Scientist: An arginine reaches out from a helix beside the exposed strands of our target, a bacterial UPF0033 domain-containing protein. The binder is a nanobody of 123 residues.

The target sequence: MDIRAHVCPMTWVRVKLALERVDSGALLEVLLRGDEPLRNIPRSAAGEGHELVSSGPGHADGEHRLVLRKKR

The starting nanobody: EVQLVESGGGLVQAGGSLRLSCAASGFTFKGQLMGWYRQAPGKQRVVVASILSKEITGYSNSVKGRFTISRDNAKNTVYLQMNSLKPEDTAVYYCAKRPGGGVIVFGPGNAYWGQGTQVTVSS

The predicted pose of the binder on its target:
């Protein structure tokens, strides 16, 4: 298994798979680092109809915490 | 160390009510997505409710309108008010930090949950 796939451009795929496992309207927390996923995740989620309900700093420097609500 | 301690479970007749509590420690509670899982006999553990703030909550379809999740950030406590209970609500209920496991881009996602509290609803 290529570990780099978990920390590079496949970020949206991981979030999308996690959203598929929860009910519509459910909340999903995402912790991420870097400018690309910070731009890509909210944009990709919005493109599929999900809502960004919170965005802010994570636990450590450079980390960001997002909370998404799964579309209906 | 993350610790989550559930209480408030018990035996109740169908149509009755219970209120579950979860005392949390070992992490910054305010701003953390919290919630409740349940696991019925022979079934997988599923998220039934989640809360980010007083204004931002989520519920599974099976409990909407009957269960209310709330939190008290001063007491580091999450609550689940369970009304109009049905036999199918019988399960072990677990308080959870980051229900659903979340996604941690720089590593594997992890949910944390406590020991659980048994809720039994008899007909």
């Amino acid at each position: 298994m290529d570990i780099r796939a978990h920390v590079c451009p496949m970020t949206w795929v991981r979030v999308k798979l996690a959203l598929e496992r929860v009910d519509s309207g459910a909340l999903l927390e995402v912790l991420l680092r870097g400018d690309e996923p910070l731009r890509n995740i909210p944009r990709s989620a919005a493109g599929e109809g999900h809502e960004l309900v919170s965005s802010g700093p994570g636990h450590a420097d450079g980390e960001h915490r997002l909370v998404l609500r799964k579309k209906r | 160390e993350v610790q989550l301690v559930e209480s408030g479970g018990g035996l109740v007749q169908a149509g009755g009510s219970l209120r579950l509590s979860c005392a949390a420690s070992g992490f910054t509670f305010k701003g953390q997505l919290m919630g409740w899982y349940r696991q019925a006999p022979g079934k997988q553990r599923v998220v039934v409710a989640s809360i980010l703030s007083k204004e931002i909550t989520g519920y599974s379809n099976s409990v909407k309108g009957r269960f209310t999740i709330s939190r008290d950030n001063a007491k580091n406590t999450v609550y689940l008010q369970m009304n109009s209970l049905k036999p199918e609500d019988t399960a072990v209920y677990y308080c959870a930090k980051r229900p659903g496991g979340g996604v941690i881009v720089f590593g594997p996602g992890n949910a944390y949950w406590g020991q659980g509290t048994q809720v039994t609803v008899s007909s």

How do they meet?

Colleague: The structures and binding outcomes here are all computed, with no measured affinities behind them. Numbering is sequential along each chain, not an antibody scheme.

In the binder's CDR3, Val103 and Val105 form backbone hydrogen bonds with the target strand carrying Glu29 and Leu31. That loop's backbone also bonds to the arginine, target Arg14, and binder Arg98 forms a salt bridge with target Glu29. CDR1 and CDR2 cover a hydrophobic patch around target Leu27, Val53 and Val67.

Scientist: Will Leu33His/Ile104Ala, in CDR1 and CDR3, let the binder engage the target more strongly?

Colleague: No, far less strongly, by prediction. Binder Leu33 rests against target Leu27, Leu28 and Glu29, and Ile104 against target Leu31. The variant cannot be placed reliably. A polar ring and a shortened side chain probably sacrifice hydrophobic contact, but neither can be blamed alone. The starting design stays.

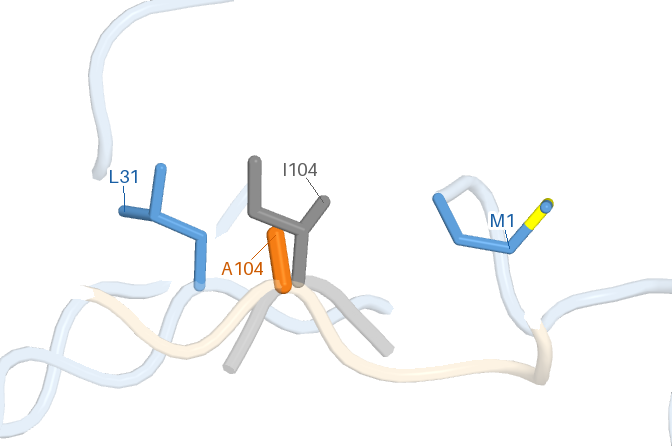
Ile104Ala near target Met1 and Leu31, with the old side chain gray, the new one orange and target residues blue. Here and below, any dashes link polar atoms that lie close in one sampled model; some don't hold up in repeat predictions, and the text doesn't count them.

Scientist: How would Gly58Gln/Phe106Thr change engagement?

Colleague: It strengthens predicted engagement, making this the best design so far. In CDR2, Gly58 only grazes the target, whereas Gln58 lies along target Gly25, Ala26 and Leu27 and hydrogen-bonds to Arg69. In CDR3, Phe106 contacts target Leu31, Leu32, Arg33 and Glu63, while Thr106 just brushes Arg33. The gain could come from added contact, reduced bulk or both.

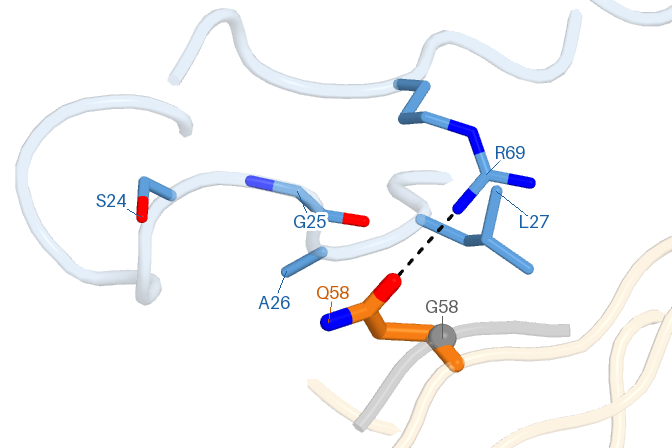
Gly58Gln with target Gly25, Ala26, Leu27 and Arg69.

Scientist: Should the reversal, Thr106Phe, be considered a gain-of-binding variant?

Colleague: No, it is predicted to lose binding heavily. Threonine's light touch on target Arg33 gives way to a complex with no dependable placement. With binder Gln58 present, then, threonine is much preferred, perhaps because the ring hinders the loop from settling. Thr106 stays.

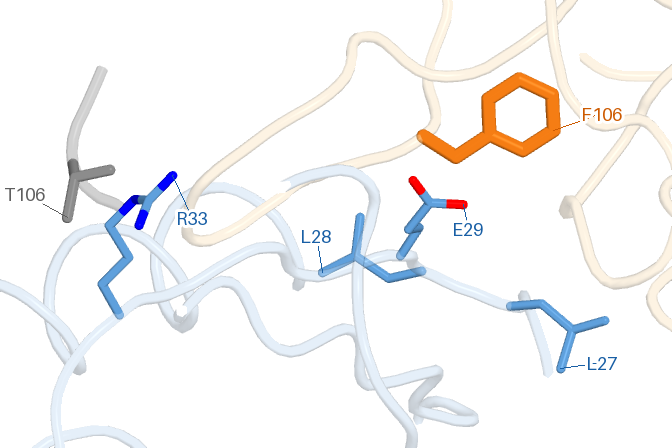
Thr106Phe laid onto the earlier design's pose, with target Leu27, Leu28, Glu29 and Arg33.

Scientist: In which direction does Gln58Ala/Val105Leu push binding?

Colleague: Upward in the predictions, and both mutations carry forward. Ala58 keeps contact with target Leu27 but gives up the bond to Arg69. Leu105 retains valine's backbone bond to target Leu31 and contacts with Thr11 and Leu32, while adding Arg14 and Val30. Its extra reach may fill the space between helix and strand, though this round doesn't separate the two mutations.

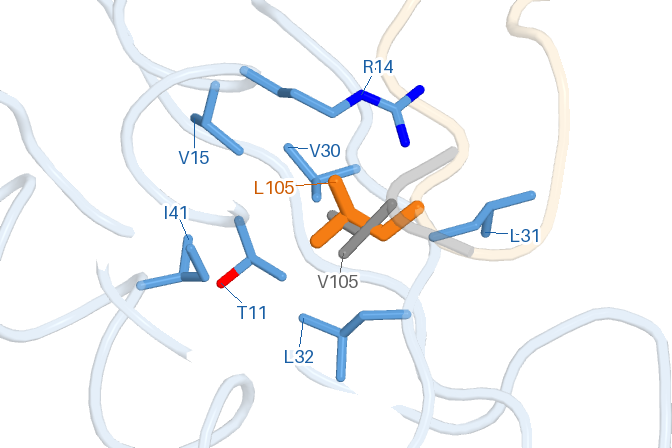
Val105Leu among target Thr11, Arg14, Val30, Leu31 and Leu32.

Scientist: Would Leu105Trp bind better or worse than the best design so far?

Colleague: Far worse, as modelled. Tryptophan keeps no stable contact where leucine spanned helix and strand, and the binder shifts. Its Gly31 loses a hydrogen bond to target Arg65, its Gln32 loses one to target Glu29, and its Arg98 no longer lies against that glutamate. The indole seems too large, so leucine stays.

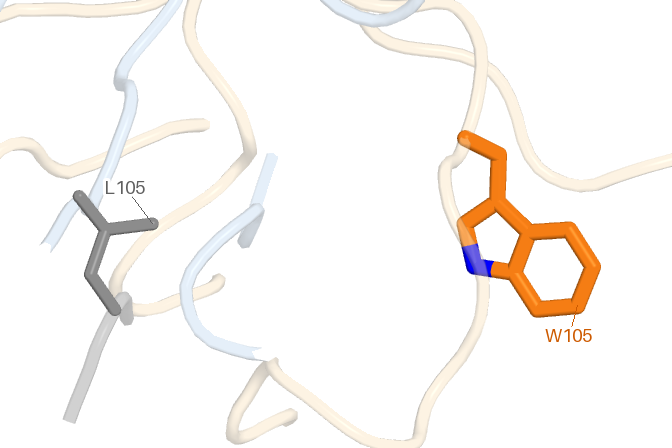
Leu105Trp, with the old binder laid onto the new pose.

Scientist: I'd welcome your opinion on whether Ile56Trp, in CDR2, pushes affinity up or down.

Colleague: Predicted affinity goes far down. Ile56 sits against target Leu27 and Val53. Tryptophan keeps Val53 but trades Leu27 for target Glu51 and Arg69. Exchanging a hydrophobic neighbor for charged ones is plausibly a poor bargain.

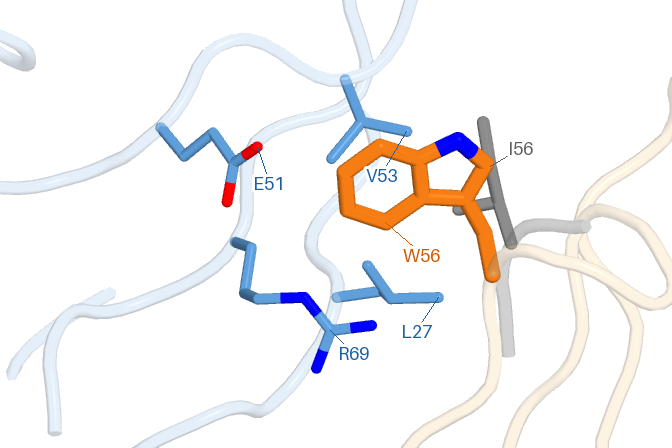
Ile56Trp with target Leu27, Glu51, Val53 and Arg69.

Scientist: Will Ile56Met/Val103His let the binder engage more strongly?

Colleague: No, it is expected to engage far less strongly, and no trustworthy arrangement emerges. Binder Val103 nestles against target Val15 and Val30 while its backbone pairs with Glu29 and Leu31. A larger, polar histidine could disturb that pairing, although methionine may also fit poorly against target Leu27 and Val53.

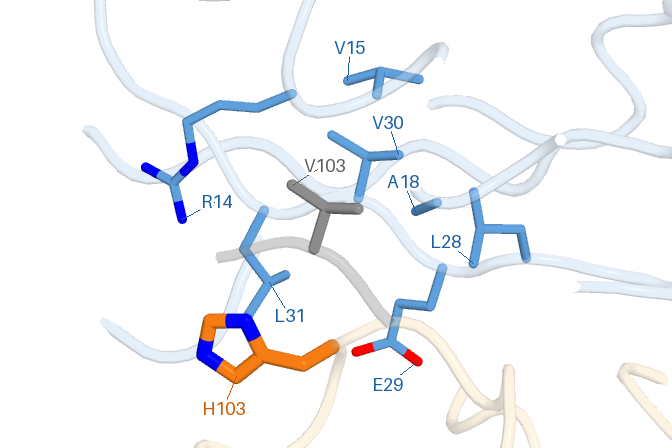
Val103His laid onto the earlier design's pose, with target Val15, Glu29, Val30 and Leu31.

Scientist: How would Ser50Tyr/Val103His change engagement?

Colleague: It greatly weakens predicted engagement, again leaving the placement uncertain. Ser50, in CDR2, only skims target Leu27, and tyrosine adds considerable bulk. His103 is the suspect shared by both rounds, but neither tests it alone.

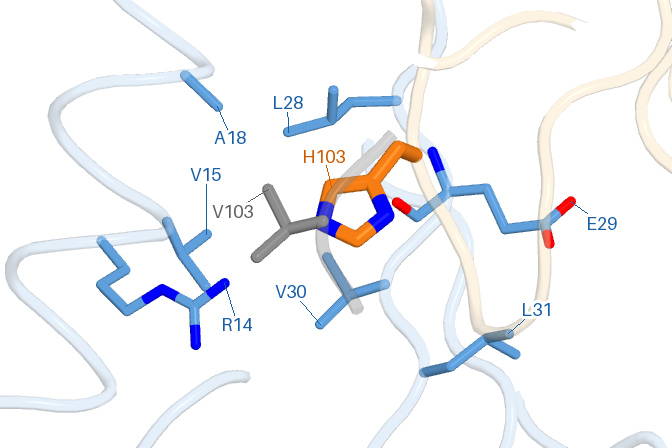
Val103His overlaid on the earlier design's pose, near target Arg14, Val15, Ala18 and Val30.

Scientist: Does Ser50Gly/Thr106Ile count as a gain-of-binding variant?

Colleague: No, the computed loss is large. Gly50 skims target Leu27 much as serine does. In the best design so far, Thr106 contacts target Leu32 and Arg33. Isoleucine adds target Glu63, but binder Ile104 loses its backbone bond to target Arg14. Extra bulk may displace CDR3, or glycine may loosen CDR2.

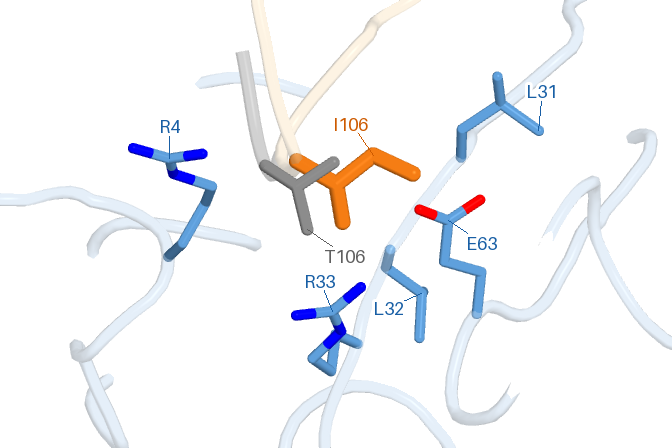
Thr106Ile with target Leu31, Leu32, Arg33 and Glu63.

Scientist: Which way does Leu105Val push binding?

Colleague: Steeply downward, by prediction. Leucine contacts target Thr11, Arg14, Val30 and Leu32 and pairs with the Leu31 backbone, whereas valine here hardly reaches Val30 and Leu31. This isolates leucine's value alongside binder Ala58. Valine appears too short and tryptophan too big.

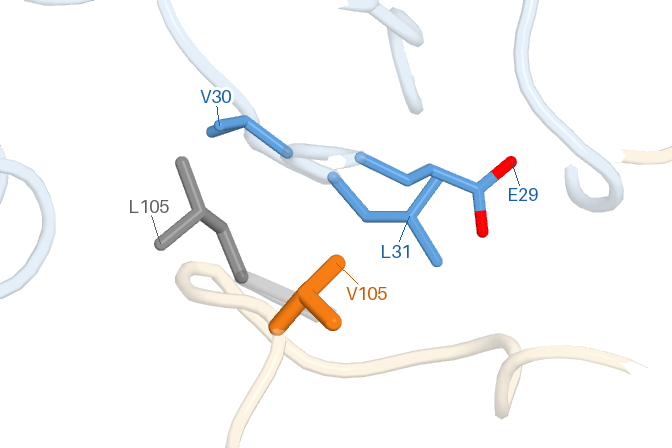
Leu105Val, with the old binder laid onto the new pose beside target Glu29, Val30 and Leu31.

Scientist: Would Gly31Leu/Leu33Phe, both in CDR1, bind better or worse than the best design so far?

Colleague: Far worse is the prediction, with no reliable docking. Binder Gly31 bonds through its backbone to target Arg65, and Leu33 lies against target Leu27 and Leu28. Both replacements add bulk, and losing glycine restricts the backbone, so either might unseat the loop.

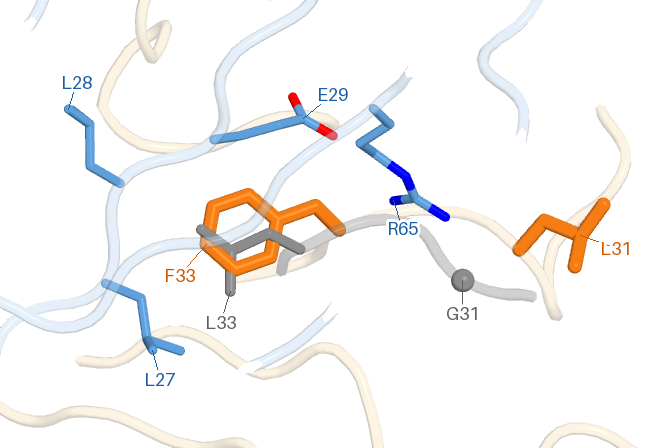
Gly31Leu/Leu33Phe with target Leu27, Leu28, Glu29 and Arg65.

Scientist: In your opinion, does Leu52Met/Ile56Met move affinity up or down?

Colleague: Far down, as computed. Yet binder position 52 still meets target Val67, and 56 still meets target Leu27 and Val53, so the contacts don't explain it. Flexible methionines may simply cost more to hold still than branched side chains.

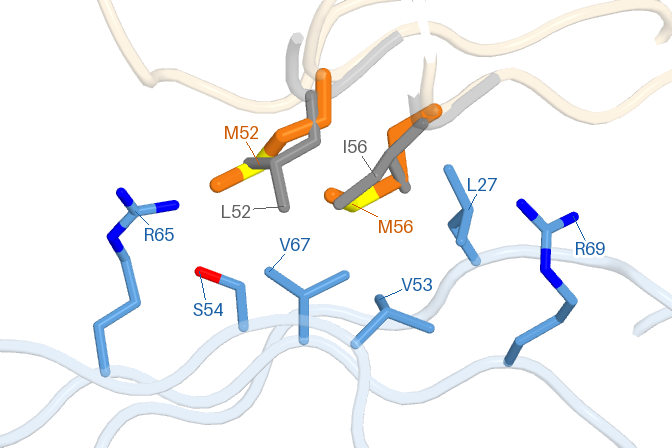
Leu52Met/Ile56Met with target Leu27, Val53 and Val67.

Scientist: Will Ile56Leu/Arg98Lys make the binder engage more strongly?

Colleague: No, far less strongly in the predictions, and its position on the target is unresolved. Leucine branches differently from the isoleucine facing target Leu27 and Val53. Lysine keeps the charge but lacks the reach and flat guanidinium that arginine offers target Glu29. Either change of shape might be responsible.

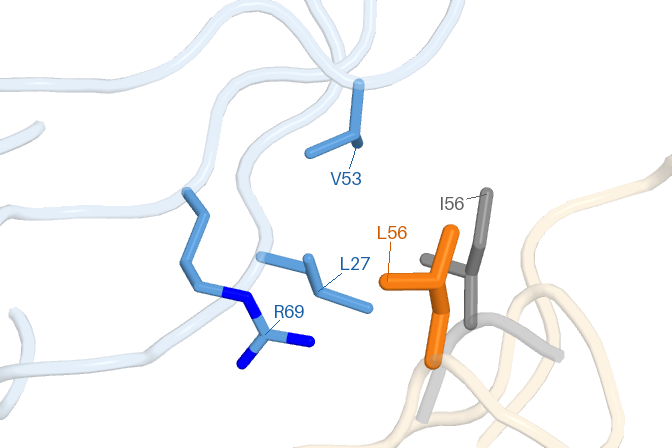
Ile56Leu with target Leu27, Val53 and Arg69.

Scientist: What would Thr106Gly do to engagement?

Colleague: It strengthens modelled engagement and becomes the best design so far. Threonine's contacts with target Leu32 and Arg33 give way to a backbone hydrogen bond from Gly106 to target Arg14, while binder Ile104 loses its own bond to that arginine. Binder Val103 now touches Arg14 too, and Leu105 trades target Thr11 and Arg14 for Leu31 and Glu63. Glycine's freedom probably lets the loop resettle, consistent with the poorer results for bulky residues here.

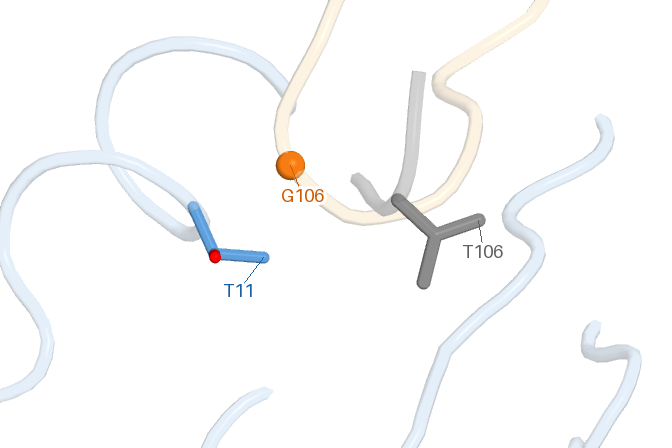
Thr106Gly, with the old binder laid onto the new pose near target Thr11.

Scientist: Should Arg98Pro/Ile104Phe be considered a gain-of-binding variant?

Colleague: No, it loses much of its predicted binding. Pro98 still touches target Glu29 but cannot form the salt bridge. Ile104 lies on target Leu31, whereas Phe104 faces helix residues Arg14, Val15 and Ala18. The binder shifts, bringing its Leu33 against target Glu29 and its Asn61 into a backbone bond with target Asp23. However, its Val103 loses target Val15, Val30 and the backbone pairing with Glu29. Those losses likely outweigh the gains, and neither mutation is kept.

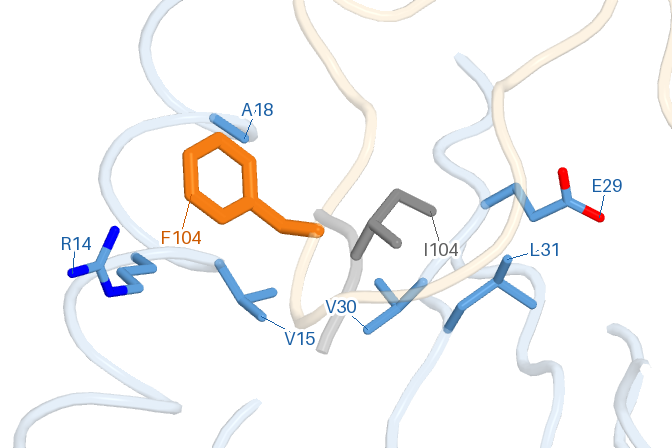
Ile104Phe with target Arg14, Val15, Ala18 and Leu31.

Scientist: In which direction does Pro108Glu, in CDR3, push binding?

Colleague: Nowhere much; predicted binding stays about level. Proline only brushes target Arg14, while glutamate forms a salt bridge with target Arg21. The costs of shedding water and losing proline's rigidity may offset that bridge. Pro108 stays.

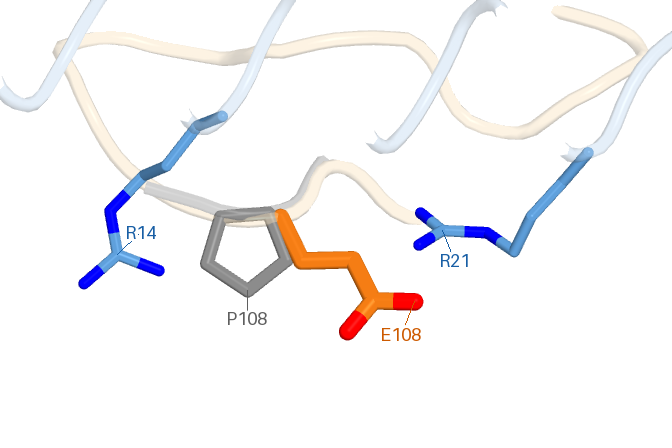
Pro108Glu with target Arg14 and Arg21.

Scientist: Which design comes out best overall?

Colleague: The one carrying Gly58Ala/Val105Leu/Phe106Gly relative to the start. It is predicted to bind far better than the starting nanobody, with moderate confidence in the interface.

Its sequence: EVQLVESGGGLVQAGGSLRLSCAASGFTFKGQLMGWYRQAPGKQRVVVASILSKEITAYSNSVKGRFTISRDNAKNTVYLQMNSLKPEDTAVYYCAKRPGGGVILGGPGNAYWGQGTQVTVSS

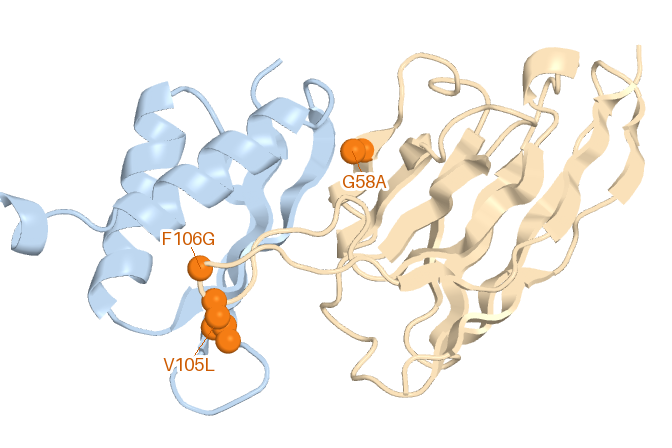
The whole final complex, with the target pale blue, the binder pale orange and side chains differing from the start as orange spheres.

Scientist: So what does this target want from a binder?

Colleague: The predictions favor a CDR3 that pairs its backbone with target Glu29 and Leu31, using aliphatic Val103, Ile104 and Leu105, followed by Gly106 bonding to target Arg14. In CDR2, they favor Ile56 against target Leu27 and Val53. Single mutations support the choices at 56, 105 and 106.

Evidence for keeping binder Gly31, Leu33, Leu52, Val103, Ile104 and the Arg98 salt bridge comes only from paired mutations, and a small alanine suffices at 58. The hydrogen bonds from binder Gln32 to target Glu29 and binder Thr57 to target Arg69 go untested, as does possible repulsion between binder Lys64 and target Arg72.

The predictions disfavor large aromatics at binder positions 56, 105 and 106 and, less certainly, histidine or methionine in place of the branched hydrophobic residues. They appear to reward a well-seated backbone and closely sized side chains more than extra contacts alone.